The target is Mediator of RNA polymerase II transcription subunit 20 (mdt-20) from Caenorhabditis briggsae.

Target sequence: MGVSWVFEAEQTAKSVERILEGIGAELMGQFQVDVIPYNPATPSTDYATNIVMHHSKCPQSTFSICPKTDFRVSPKAVCDRGFDLILGKLAGGLVIDNAGKIEINGNEYNIHSDWTVRVGTATQGTTVKGVVVEVEYDPTVIIVQCREMMAEFIKQVFNKYHETQPEIFKITEKPERYSTLDTMWQYLQIAAKLRKKT

Starting antibody Fv, with heavy (HC) and light (LC) chains each numbered sequentially: VH: EVQLVQSGAEVKKPGATVKISCKVSGYTFTDYYMNWVQQAPGKGLEWMGWVDPEDGETDVAEKFQGRVTITADTSTDTAYMELSSLRSEDTAVYYCATDLYYWGDYFDYWGQGTTVTVSS VL: DIQMTQSPSSLSASVGDRVTITCKASQSISSYVDWYQQKPGKAPKLLIYAASSLQSGVPSRFSGSGSGTDFTFTISSLQPEDIATYYCQQSYSTPYTFGGGTKVEIK

Co-folded model of the target and the binder:
Amino acid sequence: MGVSWVFEAEQTAKSVERILEGIGAELMGQFQVDVIPYNPATPSTDYATNIVMHHSKCPQSTFSICPKTDFRVSPKAVCDRGFDLILGKLAGGLVIDNAGKIEINGNEYNIHSDWTVRVGTATQGTTVKGVVVEVEYDPTVIIVQCREMMAEFIKQVFNKYHETQPEIFKITEKPERYSTLDTMWQYLQIAAKLRKKT
Amino acid sequence: EVQLVQSGAEVKKPGATVKISCKVSGYTFTDYYMNWVQQAPGKGLEWMGWVDPEDGETDVAEKFQGRVTITADTSTDTAYMELSSLRSEDTAVYYCATDLYYWGDYFDYWGQGTTVTVSS
Amino acid sequence: DIQMTQSPSSLSASVGDRVTITCKASQSISSYVDWYQQKPGKAPKLLIYAASSLQSGVPSRFSGSGSGTDFTFTISSLQPEDIATYYCQQSYSTPYTFGGGTKVEIK
Repeated sequence: MGVSWVFEAEQTAKSVERILEGIGAELMGQFQVDVIPYNPATPSTDYATNIVMHHSKCPQSTFSICPKTDFRVSPKAVCDRGFDLILGKLAGGLVIDNAGKIEINGNEYNIHSDWTVRVGTATQGTTVKGVVVEVEYDPTVIIVQCREMMAEFIKQVFNKYHETQPEIFKITEKPERYSTLDTMWQYLQIAAKLRKKT
Repeated sequence: EVQLVQSGAEVKKPGATVKISCKVSGYTFTDYYMNWVQQAPGKGLEWMGWVDPEDGETDVAEKFQGRVTITADTSTDTAYMELSSLRSEDTAVYYCATDLYYWGDYFDYWGQGTTVTVSS
Repeated sequence: DIQMTQSPSSLSASVGDRVTITCKASQSISSYVDWYQQKPGKAPKLLIYAASSLQSGVPSRFSGSGSGTDFTFTISSLQPEDIATYYCQQSYSTPYTFGGGTKVEIK
């Protein structure tokens, strides 16, 4: 995966897709992201909420984040799909919160081979919570090489959203290689806010 | 130790404005929403709205729209609720409340309450 | 908006009695119901979250159950210190809404 910029769109998914089609984006297929909370069986200091996530682009991976105040201090892991089975067998530890699950389902587009744009509708149960857009620049994993170009792309295509950078893009004090967990953190933050909306 | 400490009781006349503060300690203020709850004398609890202290985004219940402003000052770790055009029915105890649970919106921490009396 | 209809509005019971309070949501809210205890002059105190999960430090005589639209809060053996008003709250979507409350008294 390259560097991704994930944001909530104010328009409908159809409207966003019409914009992409209007600039010649090629429909590549469907995508899905799910964000699944696992809660301690009893509130305690020994266990913490674990947010388990999957992205259809990484079908063999399970992402796990115990969210804290910011990304750098949040325990996190990338596991194979066997982790999902282990979670189901933890006696007395963690309980799945199916009602709190956010699912993002939609379409993936390609623009000039270098850009991938994913447009999805976020739902909680049967309730639509919002529209999520992921803009990925495939050629690099180095944020400083692409973040201004990504902002300009978002400005040119959508004429907004480019002024609110993801938290991970604001970390300028140490060089970091962008990873899939950075993308999943963005999805986690958006899902958490969407869950609190009507 | 998590603490939410509210400003003191206020007596106001109809048409005035009140601004209640809620100063937090014991957790990172910007990480969690701050909520406001009204309780009229002898009545139940009514949610007024929340603010996200990180970016100032708010949601306000329809009953209070146009009269309530909910804000946060990250330099002092203090949330504010301002209620304008006060009426006698706004006489109530006002609470700030937060959850420190990432996926829950239940309120496990509450301020001590601020009594506002609106009388002519 | 999701209405929470709580009943009864008040009840009187003896020490040791089983007390049951109900809330009905105007639409399905899964398990996003929380229960609060409020004593006079005090802020509410969270007892039960997610319909059935007991908050840390809360005595085991308190319990909750339900999913969808119908929720129940139970005190298995009423104690003198349980004199209070109890509220349900839906935490599924904003505006968050509370039930009308149930005042519990000792005979």

All structures and binding outcomes here come from computation, not experiment.

The first candidate is HC D99E + Y102F + D105S, all in CDR-H3. The starting design, our initial reference, has no reliably modelled position on the target, so the old contacts are unknown. In simulations of the complex, the variant binds about as favorably as the reference and is not kept. HC Glu99 forms a salt bridge with target Lys196, HC Phe102 rests against target Pro67, Leu188, Gln189 and Ala192, and HC Ser105 hydrogen-bonds to target Arg195, without a clear benefit.

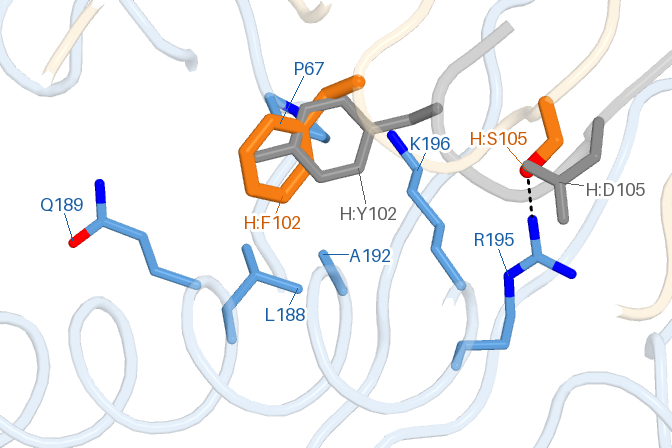
HC Y102F + D105S with target Pro67, Leu188, Gln189, Ala192, Arg195 and Lys196; old side chains are gray, new ones orange and target residues blue. Only one of the repeated predictions is pictured each time, with dashes for its possible hydrogen bonds; the text follows the consensus of the predictions, so the two can differ.

Next comes HC L100E + D105S, again with no known starting contacts. With this pair, predicted binding stays about where it was. The placement remains uncertain, and the reference stands.

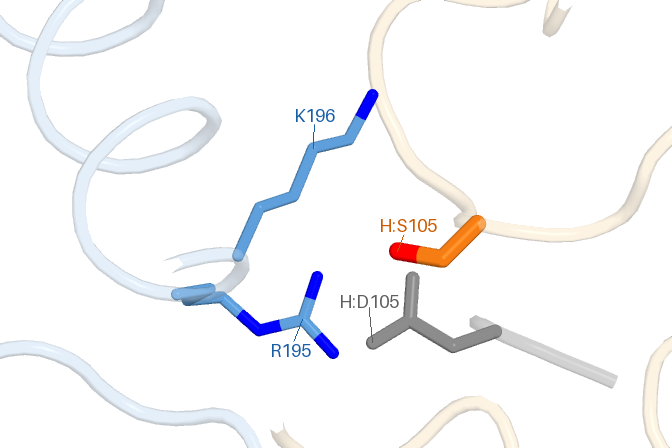
HC D105S with target Arg195 and Lys196.

HC N35H + E54K alters CDR-H1 and CDR-H2 of the same unplaced reference. The prediction: no real change in binding. There is still no dependable complex to interpret, and both mutations are dropped.

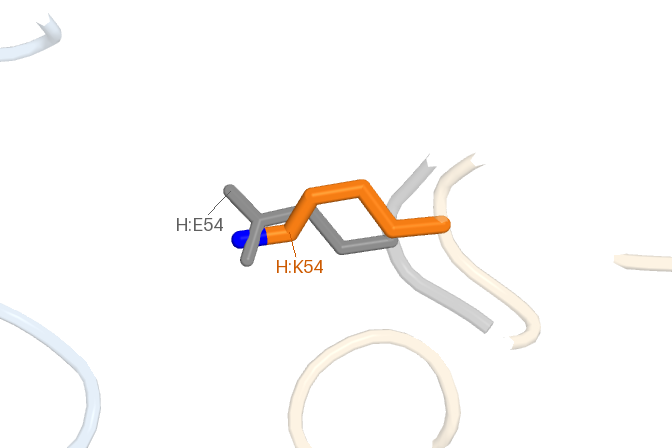
HC E54K, with no target residue near enough to draw.

HC Y101D + D105S returns to CDR-H3, whose contacts are still undefined. The binding outlook is likely positive, and this candidate becomes the reference. HC Ser105 hydrogen-bonds to target Arg195, while HC Asp101 grazes target Thr49 and Lys196. D105S has appeared twice without a gain, which points tentatively to Asp101 or the combination.

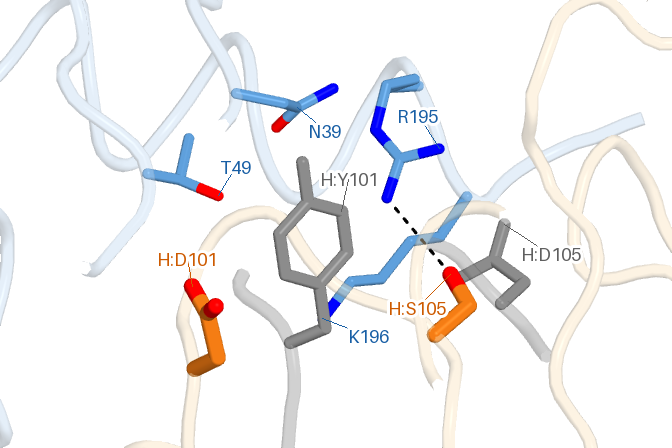
HC Y101D + D105S with target Asn39, Thr49, Arg195 and Lys196.

HC E57D shortens a CDR-H2 residue that forms a salt bridge with target Lys197. The variant's predicted binding parallels the reference, which stays. The aspartate only brushes that lysine, suggesting the bridge matters little here.

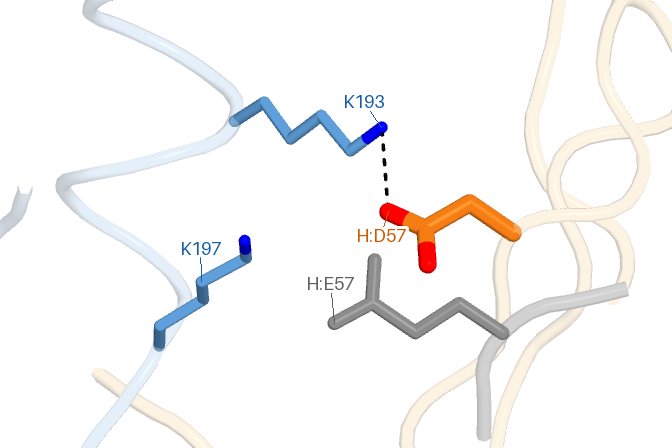
HC E57D with target Lys193 and Lys197.

LC A50Y enlarges a CDR-L2 residue with no consistent target contact. In simulations, it binds about as well as the reference and is set aside. The tyrosine meets target Thr49, but LC Tyr32 leaves target Asp97 and Gly100, so gains and losses may cancel.

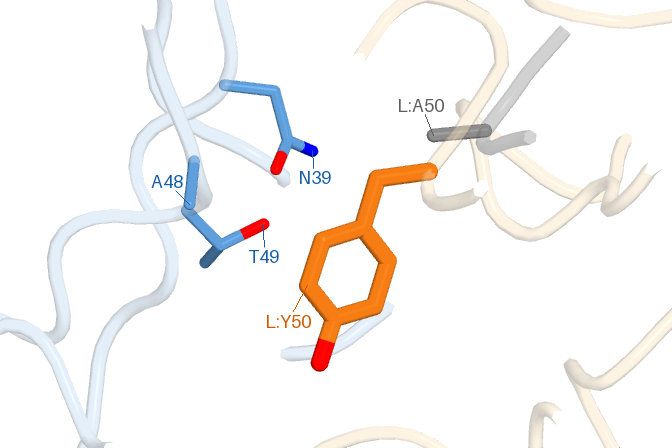
LC A50Y with target Asn39, Ala48 and Thr49.

In HC D101F + HC S105D + LC S93D, the old HC Asp101 skims target Thr49 and Lys196, HC Ser105 bonds to target Arg195, and LC Ser93 in CDR-L3 has no steady partner. Here, predicted binding gets much worse, and the candidate is discarded. The antibody no longer docks reliably, so contacts cannot identify the cause.

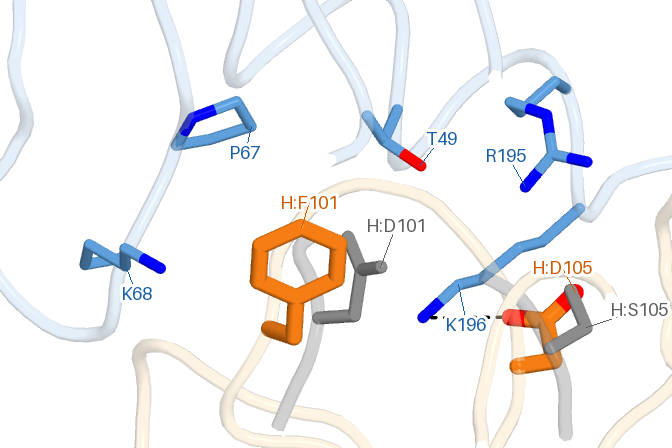
HC D101F + S105D with target Thr49, Pro67, Lys68, Arg195 and Lys196.

HC E54N + D55S + S105E replaces a glutamate paired with target Lys193, an unengaged aspartate, and the serine bonded to target Arg195. The computed result: essentially unchanged binding, so the reference holds. The antibody shifts, with HC Asn54 against target Asp70 and HC Glu105 bridging to target Lys196. Lost salt bridges to target Lys193 may offset those gains.

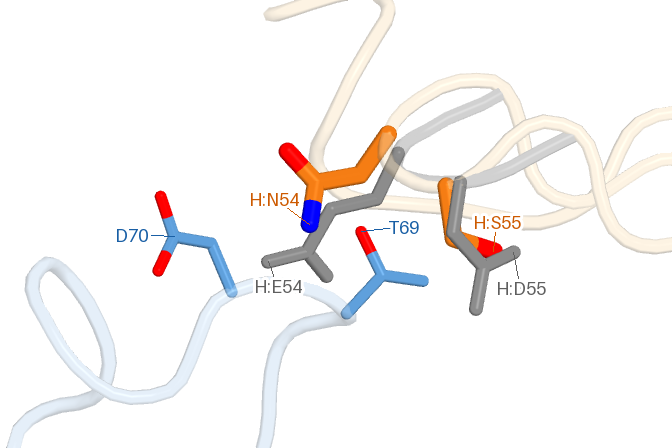
HC E54N + D55S with target Thr69 and Asp70, the old binder overlaid on the new pose.

HC L100R + HC D101P + HC S105D + LC S93D follows. HC Leu100 and LC Ser93 lack steady contacts, HC Asp101 grazes target Thr49 and Lys196, and HC Ser105 bonds to target Arg195. The predicted outlook is strongly positive, making this the new reference.

In a shifted pose, HC Asp105 forms salt bridges with target Arg195 and Lys196, and LC Asp93 with target Lys129. Acids suit these basic partners, yet both aspartates were also in the poorly rated candidate with HC Leu100 and Phe101. The difference therefore lies with HC Arg100, Pro101 or both. They hardly touch the target, so they may act through loop shape.

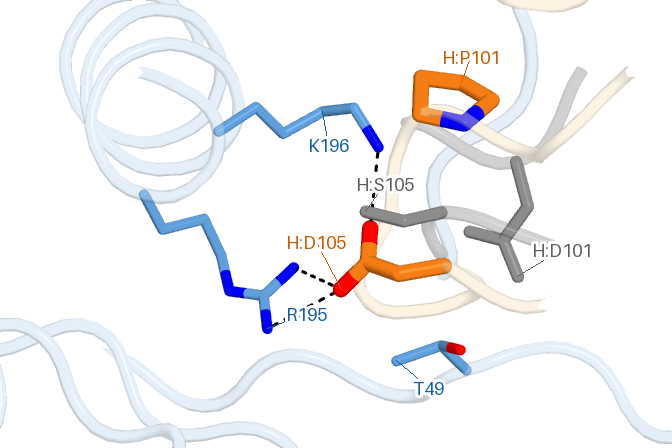
HC D101P + S105D with target Thr49, Arg195 and Lys196.

HC D99S + LC S52W changes an aspartate salt-bridged to target Lys196 and a CDR-L2 serine that skims target Pro43. The variant's modelled binding falls far below the reference, and it is dropped. LC Trp52 leans on Pro43, while HC Ser99 scarcely reaches Lys196. The lost charge pair is a plausible cause, though the tryptophan may contribute.

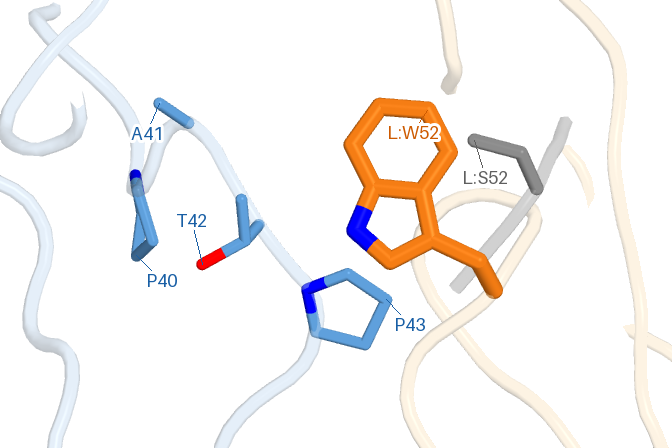
LC S52W with target Pro40, Ala41, Thr42 and Pro43.

Next is HC D55E + HC D59E + HC W103L + LC D93Q. The three aspartates engage target Lys193, Thr198 and Lys129, respectively. HC Trp103 nestles among target Val35, Pro37, Ile51, Leu188, Ala191, Ala192 and Arg195, and bonds to the backbone of target Gly100. In simulations, this variant binds far less favorably and is rejected. No reliable placement survives. Leucine is smaller and lacks the indole's hydrogen-bond donor, making W103L a reasonable suspect among four unseparated mutations.

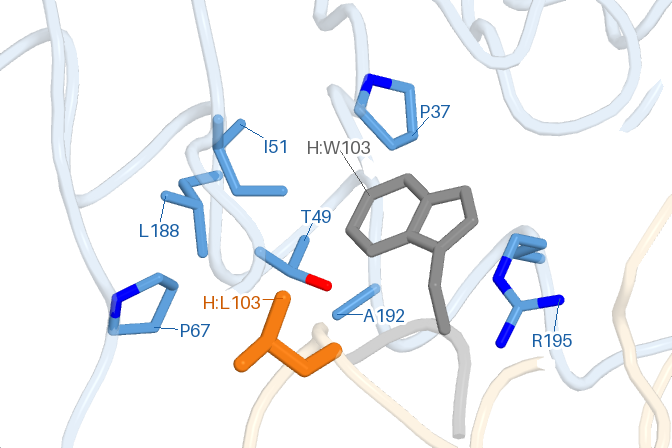
HC W103L with target Pro37, Thr49, Ile51, Pro67, Leu188, Ala192 and Arg195.

HC R100L + P101Y + D105S replaces two residues lightly touching target Lys196 and Ala192, plus the aspartate bridging target Arg195 and Lys196. With these mutations, predicted binding gets much worse, so the reference stays. The pose moves, HC Ser105 only brushes Lys196, and HC Trp103 loses its bond to target Gly100. Lost charge pairing and altered loop seating may both matter.

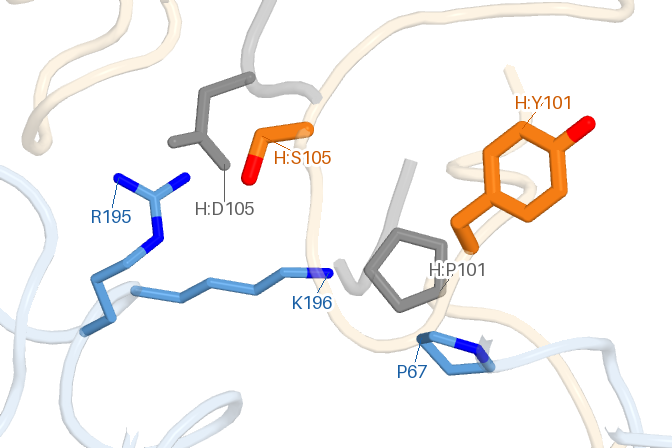
HC P101Y + D105S with target Pro67, Arg195 and Lys196.

HC E54R + V60Y + T98R + G104N changes CDR-H2, framework and CDR-H3 residues that have no steady target contacts. The prediction: a slightly better binder, which becomes the reference. HC Asn104 hydrogen-bonds to target Asn39 and Tyr47, HC Arg54 grazes target Gln189, and the other two remain unengaged. The new polar bonds could explain the gain, but their effect is not isolated.

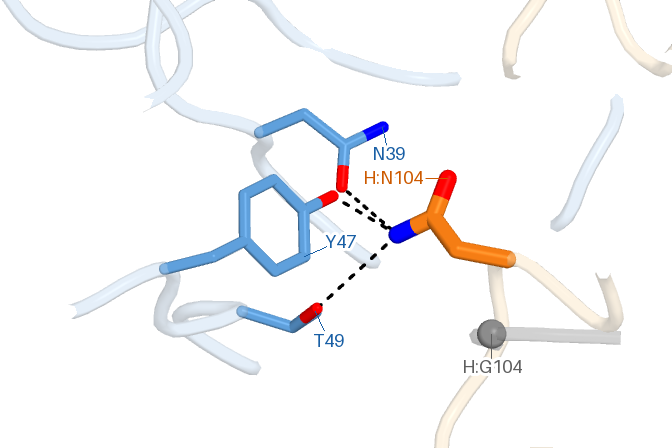
HC G104N with target Asn39, Tyr47 and Thr49.

In HC D59S + HC P101V + HC D105A + LC Y92F, the old aspartates hold target Thr198 and the Arg195/Lys196 pair, respectively. The proline skims target Ala192 and Lys196, and the tyrosine bonds to target Ala99 and Gln124. The binding outlook is likely negative, and nothing is kept. HC Ser59 and Ala105 only graze Lys196, LC Phe92 touches Ala99 without the hydrogen bond, and LC Thr94 loses bonds to target Lys197 and Thr198. A thinner polar network probably accounts for the decline.

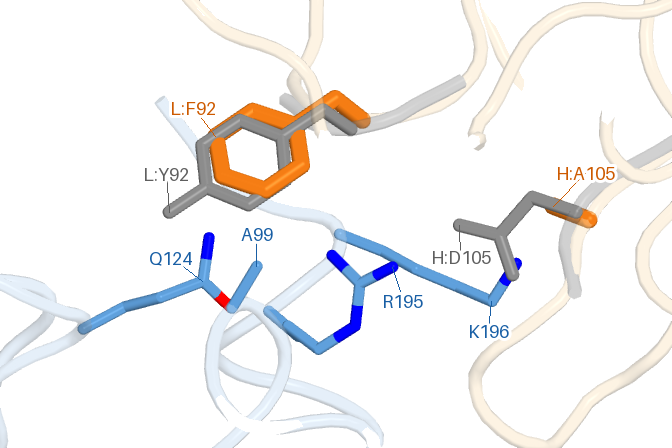
LC Y92F + HC D105A with target Ala99, Gln124, Arg195 and Lys196.

HC N104S + LC Y92W replaces the asparagine bonded to target Asn39 and Tyr47 and the tyrosine bonded to target Ala99 and Gln124. Its computed binding matches the reference closely, and it is not adopted. HC Ser104 bonds to target Thr49 instead, and LC Trp92 still lies against Ala99 and Gln124. Both positions seem to tolerate some variation.

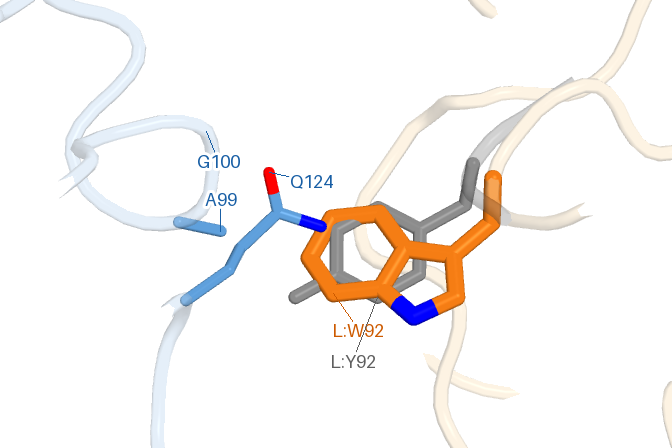
LC Y92W with target Ala99, Gly100 and Gln124.

HC P101Y + N104S + Y106W + Y109P reworks CDR-H3. The proline brushes target Ala192 and Lys196, the asparagine bonds to target Asn39 and Tyr47, and neither old tyrosine has a steady partner. In simulations, the variant binds slightly more favorably and becomes the reference. HC Trp106 settles against target Tyr47, HC Tyr101 and Ser104 make glancing contacts, and HC Pro109 makes no lasting one. The added aromatic packing may help, though no mutation can be credited alone.

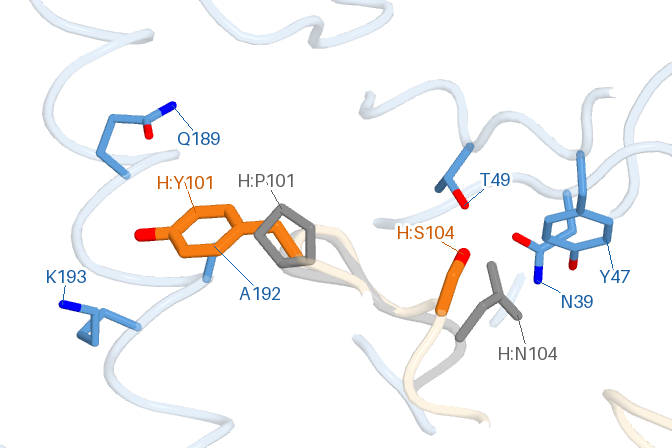
HC P101Y + N104S with target Asn39, Tyr47, Thr49, Gln189, Ala192 and Lys193.

LC T94H changes a CDR-L3 threonine that hydrogen-bonds along the backbone of target Lys196, Lys197 and Thr198. For this mutation, predicted binding stays about level, and threonine is retained. Histidine bonds to the backbone of target Arg195 and Lys196, apparently a comparable grip on the same stretch.

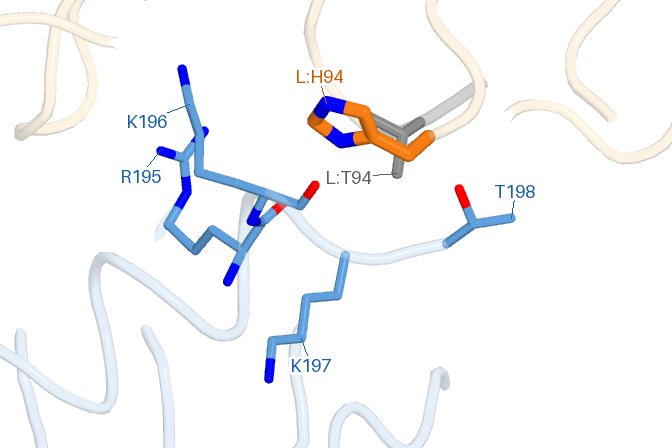
LC T94H with target Arg195, Lys196, Lys197 and Thr198.

The best design overall, predicted to bind far better than the start, carries HC E54R + V60Y + T98R + L100R + G104S + Y106W + Y109P and LC S93D. HC Tyr101 and Asp105 have returned to their starting identities.

Final sequence: VH: EVQLVQSGAEVKKPGATVKISCKVSGYTFTDYYMNWVQQAPGKGLEWMGWVDPRDGETDYAEKFQGRVTITADTSTDTAYMELSSLRSEDTAVYYCARDRYYWSDWFDPWGQGTTVTVSS VL: DIQMTQSPSSLSASVGDRVTITCKASQSISSYVDWYQQKPGKAPKLLIYAASSLQSGVPSRFSGSGSGTDFTFTISSLQPEDIATYYCQQSYDTPYTFGGGTKVEIK

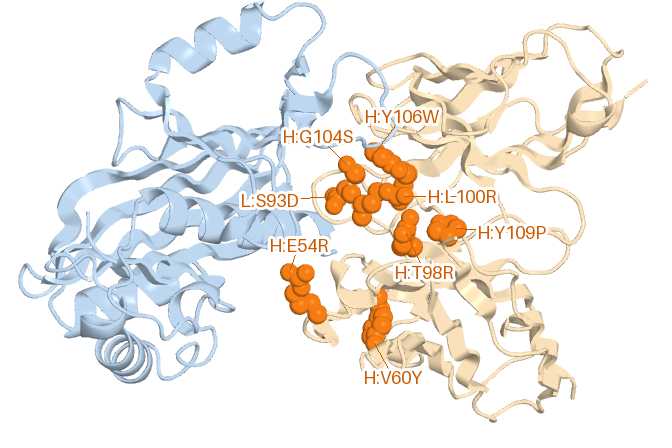
The whole final complex, with the target pale blue, the binder pale orange and side chains that differ from the start as orange spheres.

The predictions favor a binder that surrounds the target's basic C-terminal end with acids: HC Asp99 and Asp105 for target Lys196, with Asp105 also reaching target Arg195, and HC Asp52, Asp55 and Glu57 for target Lys193. LC Asp93 adds a charge pair with target Lys129, while HC Asp59 and LC Thr94 supply hydrogen bonds at target Thr198.

They also favor large aromatics on the adjoining hydrophobic surface, with HC Trp103 among target Val35, Pro37, Ile51 and Leu188, HC Tyr102 beside target Pro67, and HC Trp106 on target Tyr47. Most of these acids and aromatics are already present at the start, so loop context appears to matter too, and every reference from the large gain onward has HC Arg100.

There seems to be room for proline or tyrosine at HC 101, a small polar residue at HC 104, tryptophan at LC 92 and histidine at LC 94. The changes to avoid in this pose are neutralizing HC Asp99 or Asp105, shrinking HC Trp103 and returning HC Arg100 to leucine, although each warning comes from candidates with several mutations.